# Designing a minibinder for an ArnR1-like winged helix protein

The binder covers a mostly helical surface where hydrophobic side chains lie among arginines and lysines. The target is an ArnR1-like winged helix-turn-helix domain-containing protein from a Candidatus Bathyarchaeota archaeon.

Target sequence: MYTINISSFISGFLARSFKYRDRTTIVTDILKSISNSPFGKKKTQIMQSANLNYTQANRYIKLLIMNGFILITDTETYKITTKGLRFLQTVEQQKIRTRLM

Starting binder, 83 residues: SIKDVLSFFNILIDLAEEEGDFGPEFRRNVKETLAPMVRAYVREKGGEEQERKLDRIVRKAARDPNPKGLLEELRRLVDEIEQ

The two are predicted to dock like this:
């Protein structure tokens, strides 16, 4: 009989964290996904790579465009802007600094 | 730049308003991302007066949470430093 396993409890806690993403992680996942494609990505590609449904994708993309982090092209692909790249670099530098401290 | 970080938090506030929830996730992002980045910026680019202003802004936000007001005050502080 397997009554309680502390390792199993910790693993379940970590798995729960993977299932639920905060808004910051979603934004950075979108920006990373788009930045990896020099020609940009279509909405469905962003949805797949950032694990978003249609409602989430529309909401986040709209706000990212409004705040100047991405832009939409004539072929309806989304590309990262210079502002978006600077922000992504800032977030990554902050995460590195936090981990090393 | 720090202004890009503030633009990001404007996105987070808009998302939280649409979902009707300024719960633990939003507060965590403020504590773990926004506040450290702004404090580091003010320490590097500002002076003692700007650090005191930041302390007052943070204390006010802790007593009376107003996410849009917080961003407005932080933006003004950044503008003051960069003029």
């Amino acid at each position: 009989m397997y009554t309680i396993n502390i390792s199993s409890f910790i693993s379940g806690f970590l798995a729960r964290s993977f299932k639920y993403r905060d808004r910051t992680t979603i934004v950075t996942d979108i920006l990373k996904s788009i930045s990896n494609s020099p020609f940009g990505k279509k909405k469905t590609q962003i949805m797949q790579s950032a694990n978003l449904n249609y409602t989430q994708a529309n909401r986040y993309i709209k706000l990212l465009i409004m705040n100047g982090f991405i832009l939409i092209t004539d072929t309806e692909t989304y590309k990262i802007t210079t502002k978006g790249l600077r922000f992504l670099q800032t977030v990554e530098q902050q995460k590195i600094r936090t981990r090393l401290m | 730049s720090i202004k890009d970080v503030l633009s990001f938090f404007n996105i987070l506030i808009d998302l939280a308003e649409e979902e009707g929830d300024f719960g633990p996730e939003f507060r965590r992002n403020v504590k773990e991302t926004l506040a450290p980045m702004v404090r580091a910026y003010v320490r590097e680019k500002g002076g003692e007066e700007q650090e005191r202003k930041l302390d007052r802004i943070v204390r006010k936000a802790a007593r009376d949470p107003n996410p849009k007001g917080l961003l407005e005050e932080l933006r003004r502080l950044v503008d003051e430093i960069e003029q």

All structures and binding outcomes here are computed, not measured. Substitutions are always in the binder, and each trial is compared with the incumbent, the best design so far.

## 1. I11→L + L12→N

Where does I11→L + L12→N stand against the starting design? Behind it in predicted binding. In helix 1, I11 rests against the target's L63, L64, N67 and F69, and L12 against its R23. The variant cannot be placed reliably. Polar asparagine may replace leucine poorly, but neither substitution is tested alone.

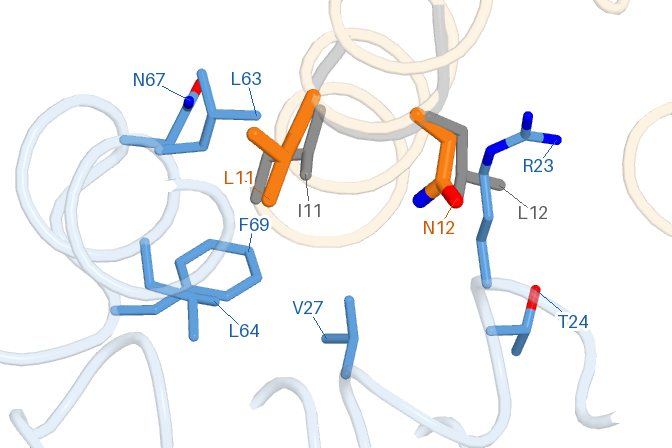
I11→L + L12→N on the earlier pose near target R23, L63, L64 and F69, with old side chains gray, new ones orange and target residues blue. Only one of the repeated predictions is pictured each time, with dashes for its possible hydrogen bonds; the discussion ignores those that don't recur across predictions.

## 2. F8→G

Would F8→G loosen the binder's hold? Yes, the prediction is weaker, with no dependable pose. This helix 1 ring nestles among the target's T24, V27, F69 and F87. Glycine presumably leaves that space empty and may also unsettle the helix.

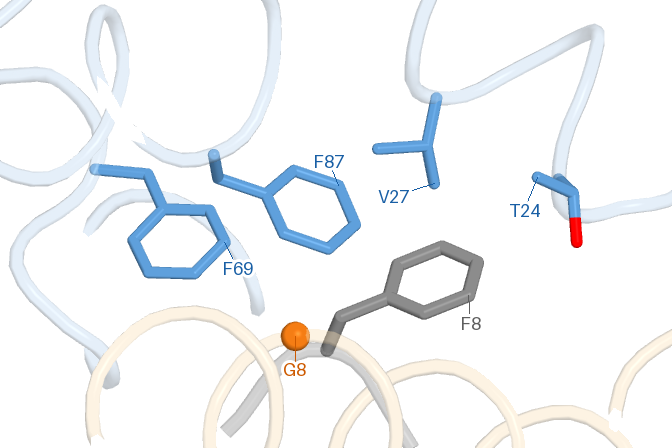
F8→G beside target T24, V27, F69 and F87.

## 3. S7→H + D14→W + L15→Y

Is S7→H + D14→W + L15→Y likely to hurt the interaction? Yes, it is predicted to. S7 hydrogen-bonds to the target's K83, D14 touches its L63, and L15 lies among its R23, R59, Y60 and L63. The larger rings may crowd helix 1, though the variant's placement is too uncertain to tell.

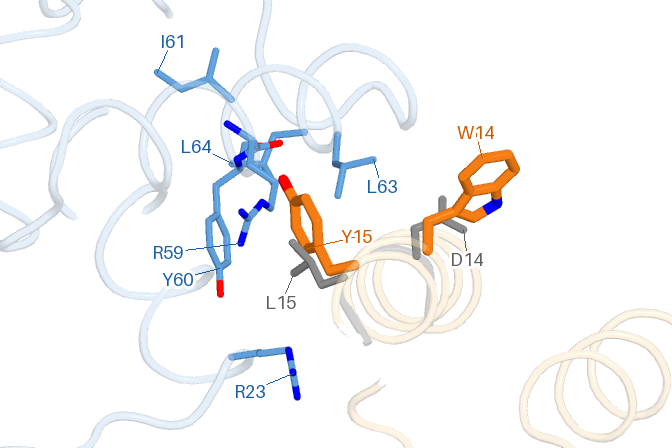
L15→Y + D14→W on the earlier pose near target R23, R59, Y60 and L63.

## 4. S7→Y + E19→D + E25→I

How does S7→Y + E19→D + E25→I compare? It trails in modelled binding and has no trustworthy pose. Aspartate may fall short of the target's R23 and R59, which form salt bridges with E19. The hydrogen bonds from S7 to target K83 and from E25 to target Y20 are also at risk.

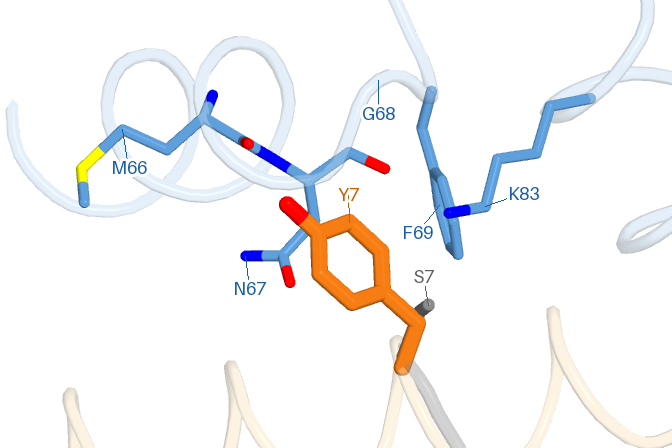
S7→Y on the earlier pose near target N67, F69 and K83.

## 5. F8→K + P36→L

Would F8→K + P36→L compromise the hold? Yes, the computed hold weakens and the pose is unresolved. P36, in helix 2, has no lasting target contact here. Lysine at 8 brings charge to a largely hydrophobic site, a plausible but unisolated cause.

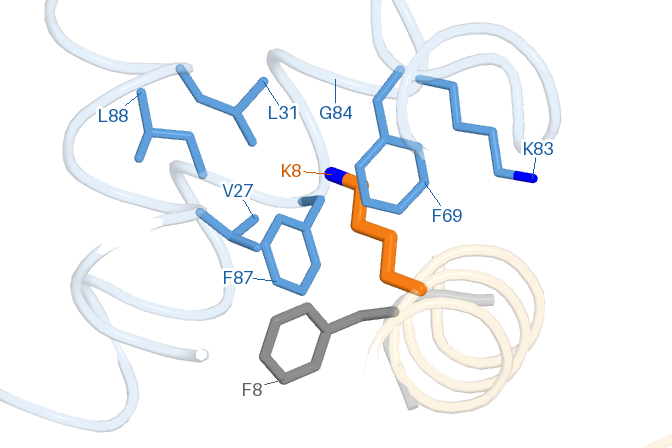
F8→K on the earlier pose near target V27, F69, K83 and F87.

## 6. F8→A

Does F8→A harm the interaction? Yes, it is expected to, and no reliable pose emerges. Alanine suits helices, so its loss alongside glycine's points to the missing ring, which would otherwise reach the target's F69 and F87.

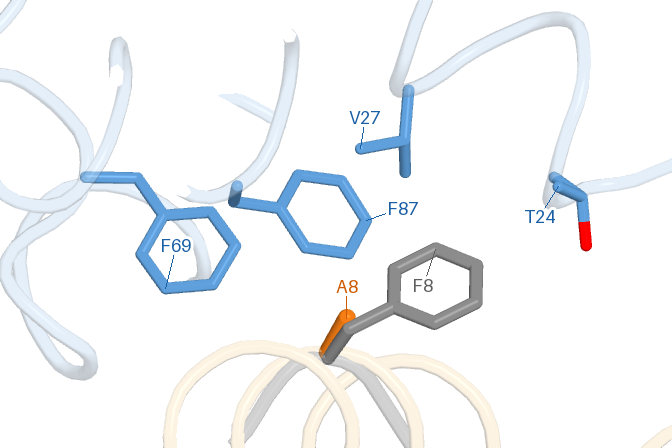
F8→A beside target T24, V27, F69 and F87.

## 7. D4→W + A16→W + E19→L

Where does D4→W + A16→W + E19→L rank? Below the incumbent in predicted binding, with its placement uncertain. Neutral replacements cannot keep the salt bridges from D4 to target R86 or from E19 to target R23 and R59. Tryptophan also adds bulk where A16 only grazes the target's R23.

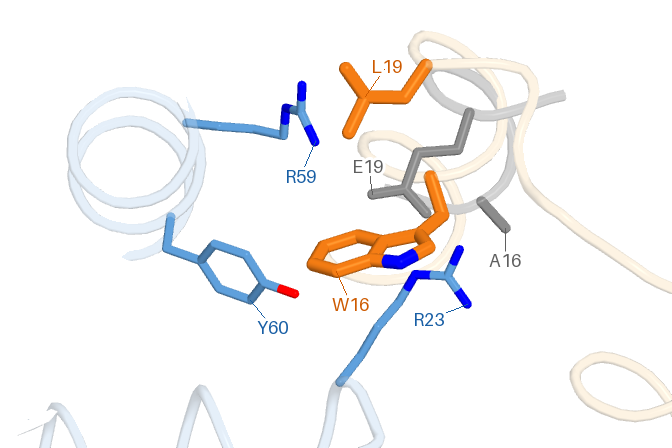
E19→L + A16→W on the earlier pose near target R23, R59 and Y60.

## 8. E19→Q + E25→W

Would E19→Q + E25→W weaken the grip? Yes, according to the prediction, which gives no firm pose. Glutamine keeps E19's length but lacks the charge that attracts the target's arginines. Tryptophan, replacing E25 beside target Y20 and D22, could also be responsible.

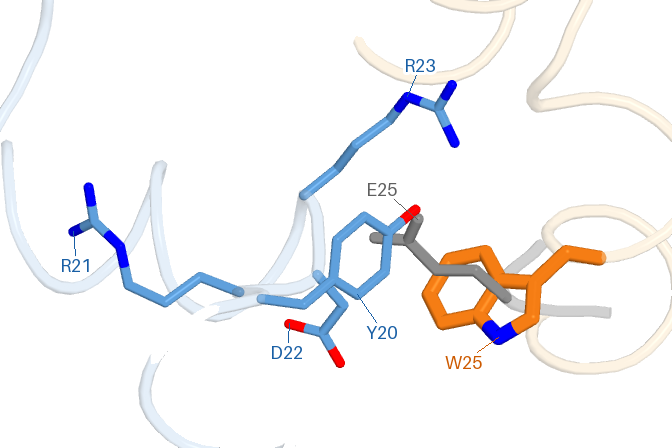
E25→W on the earlier pose near target Y20, D22 and R23.

## 9. D14→T

Is D14→T likely to hurt? No, it is predicted to help, and the variant becomes the incumbent. Both residues touch the target's L63. Threonine, uncharged and carrying a methyl group, is probably a better neighbor for leucine than a carboxylate is.

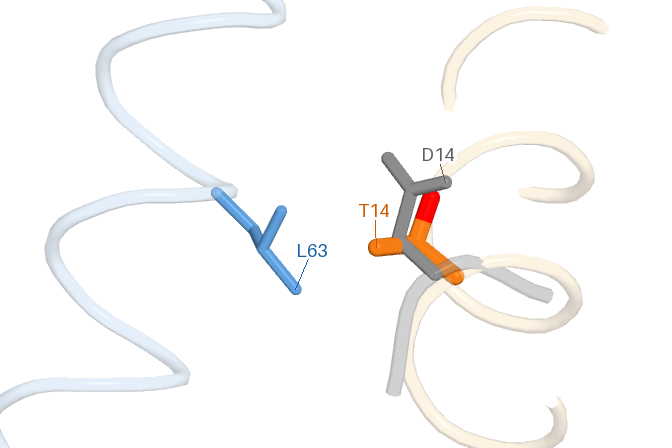
D14→T beside target L63.

## 10. N29→D + K45→N

How does N29→D + K45→N compare? It is about level in modelled binding, so the incumbent stays. In helix 2, D29 keeps asparagine's hydrogen bond to target T24 but sits near the like-charged target D22. Position 45 has no steady contact either way. The binder loses E25's hydrogen bond to the target's R23 backbone and M37's contact with its Q94.

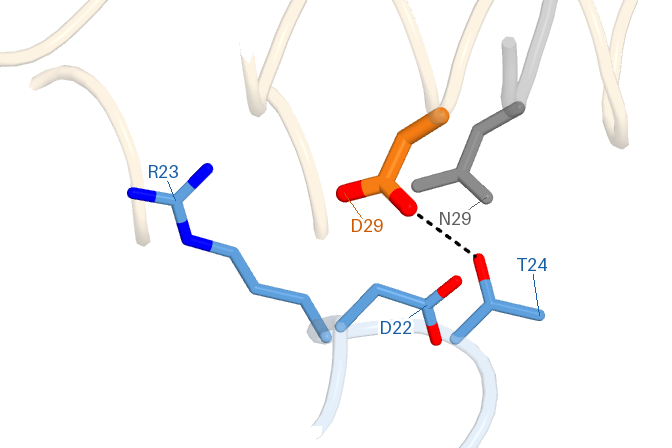
N29→D near target D22, R23 and T24.

## 11. N29→D + N66→A

Would N29→D + N66→A compromise the hold? No, the predicted hold tightens, and both are carried forward. D29 behaves as in trial 10, loop position 66 makes no lasting target contact, and binder E25 loses a salt bridge to target R23. The contacts do not explain the gain.

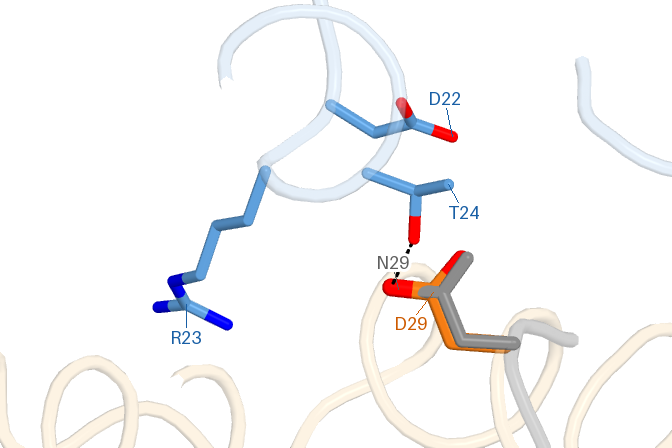
N29→D near target D22, R23 and T24.

## 12. I11→L + E18→T + E25→H

Does I11→L + E18→T + E25→H damage the interaction? No, it should help by the prediction, and all three enter the incumbent. L11 keeps the target's L63, L64 and F69 but loses its N67. T18 trades a salt bridge with target R59 for simple contact. H25 hydrogen-bonds to the target's D22 and K19 backbone, possibly helping by ending glutamate's repulsion with D22.

The credit cannot be divided, but leucine can evidently be accommodated at 11, which casts suspicion on L12→N in trial 1.

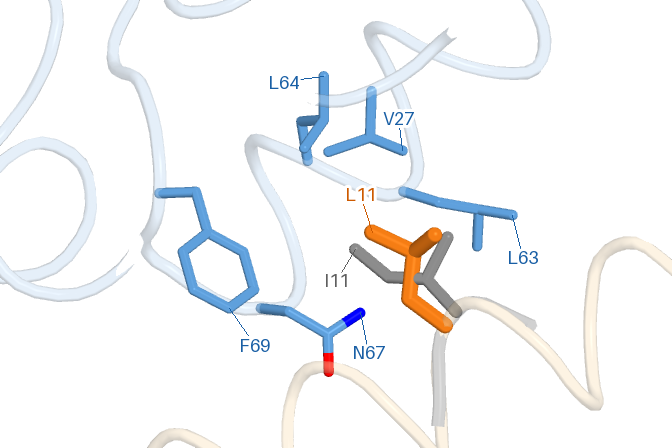
I11→L near target L63, L64, N67 and F69.

## 13. L15→V + T18→I + P36→V

Where does L15→V + T18→I + P36→V stand? Far behind in predicted binding, without a dependable pose. In the incumbent, T18 touches target R59 and P36 touches target Q94. Valine may be too short to fill L15's place by the target's Y60 and L63, and these β-branched replacements may suit a helix poorly.

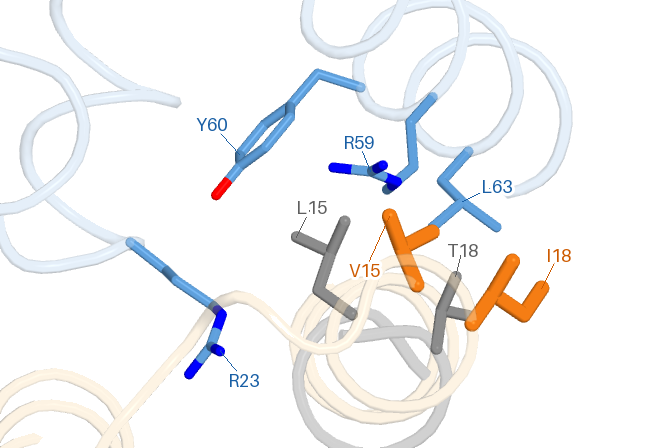
L15→V + T18→I on the earlier pose near target R23, R59, Y60 and L63.

## 14. L11→I + P36→R

Would L11→I + P36→R loosen the hold? No, the computed hold strengthens, and this becomes the incumbent. The restored I11 regains target N67. R36 leaves target Q94 for target F9, despite lying near the target's positive R16.

The pose shifts: binder I2 and V5 reach the target's I6, and V5 also its I10, while F8 loses target V27 and L12 and L15 lose target R23. Removing proline may let helix 2 settle differently, but the other variants lacking P36 trail, so the cause remains open.

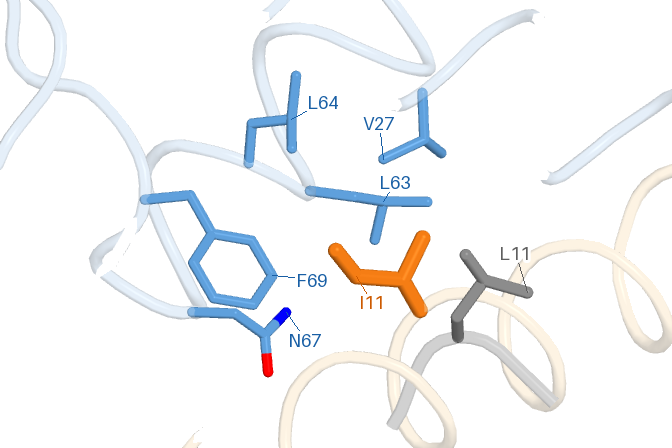
L11→I near target L63, L64, N67 and F69, with the old binder laid onto the new pose.

## 15. F22→M

Is F22→M likely to hurt? No, predicted binding stays about the same, and the incumbent remains. Methionine gives up this loop position's contacts with target Y20 and R23, and binder F26 loses contacts too. New ones, from L15 and D21 to target R23 and from T18 to target R59, may compensate.

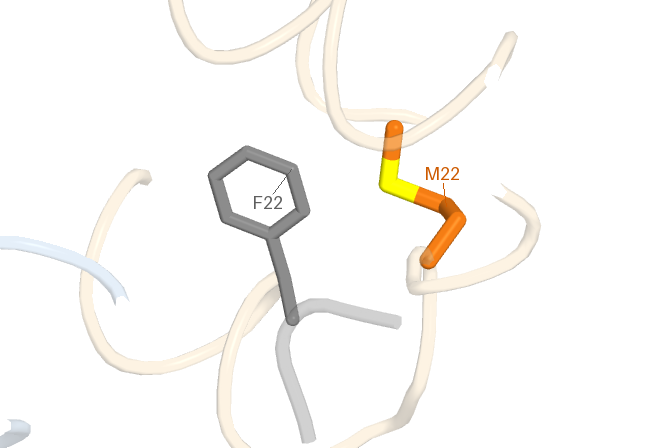
F22→M with the old binder laid onto the new pose and no target residue close enough to draw.

## 16. I2→A + D4→L

How does I2→A + D4→L compare? It falls far behind in modelled binding. A2 only brushes the target's I6, which I2 rests against. L4 touches target R86 and F87 but forfeits the R86 salt bridge and the K83 contact. Binder S7 also loses target N67, and I11 loses target L64, suggesting that helix 1 is less well seated.

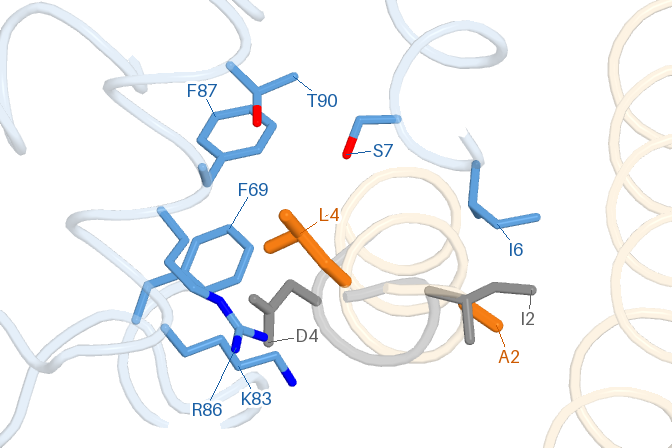
I2→A + D4→L near target I6, K83, R86 and F87.

## The resulting design

The best design comes from trial 14 and carries D14→T + E18→T + E25→H + N29→D + P36→R + N66→A. It is predicted to bind far better than the start, with a confidently modelled interface.

Final sequence: SIKDVLSFFNILITLAETEGDFGPHFRRDVKETLARMVRAYVREKGGEEQERKLDRIVRKAARDPAPKGLLEELRRLVDEIEQ

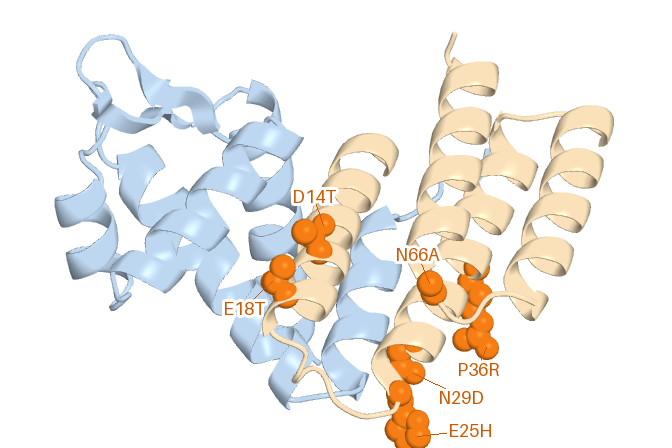
The final complex, with the target pale blue, the binder pale orange and side chains that differ from the start as orange spheres.

## What this target wants

The predictions favor a hydrophobic stripe along binder helix 1. F8 meets target T24 and F87 and has the clearest support for keeping a large nonpolar side chain. I11, or leucine, covers target L63, L64 and F69, while L15 fits by Y60 and L63. Small, neutral threonine beats aspartate at 14.

Polar partners border the stripe: binder D4 with target R86, E19 with R23 and R59, S7 with K83, and N10 with N67. Variants changing 4, 7 or 19 all trail, though always with other substitutions present.

In the final pose, binder I2, V5, F26, T33 and M37 cover the target's hydrophobic I6, I10, F9 and F13, while binder D29 and E32 pair with target R16. Most of these contacts are not tested directly.

The predictions argue against shrinking F8 and, less firmly, against charging it, resizing L15, trimming I2, putting rings at 7 or removing the acids at 4 and 19.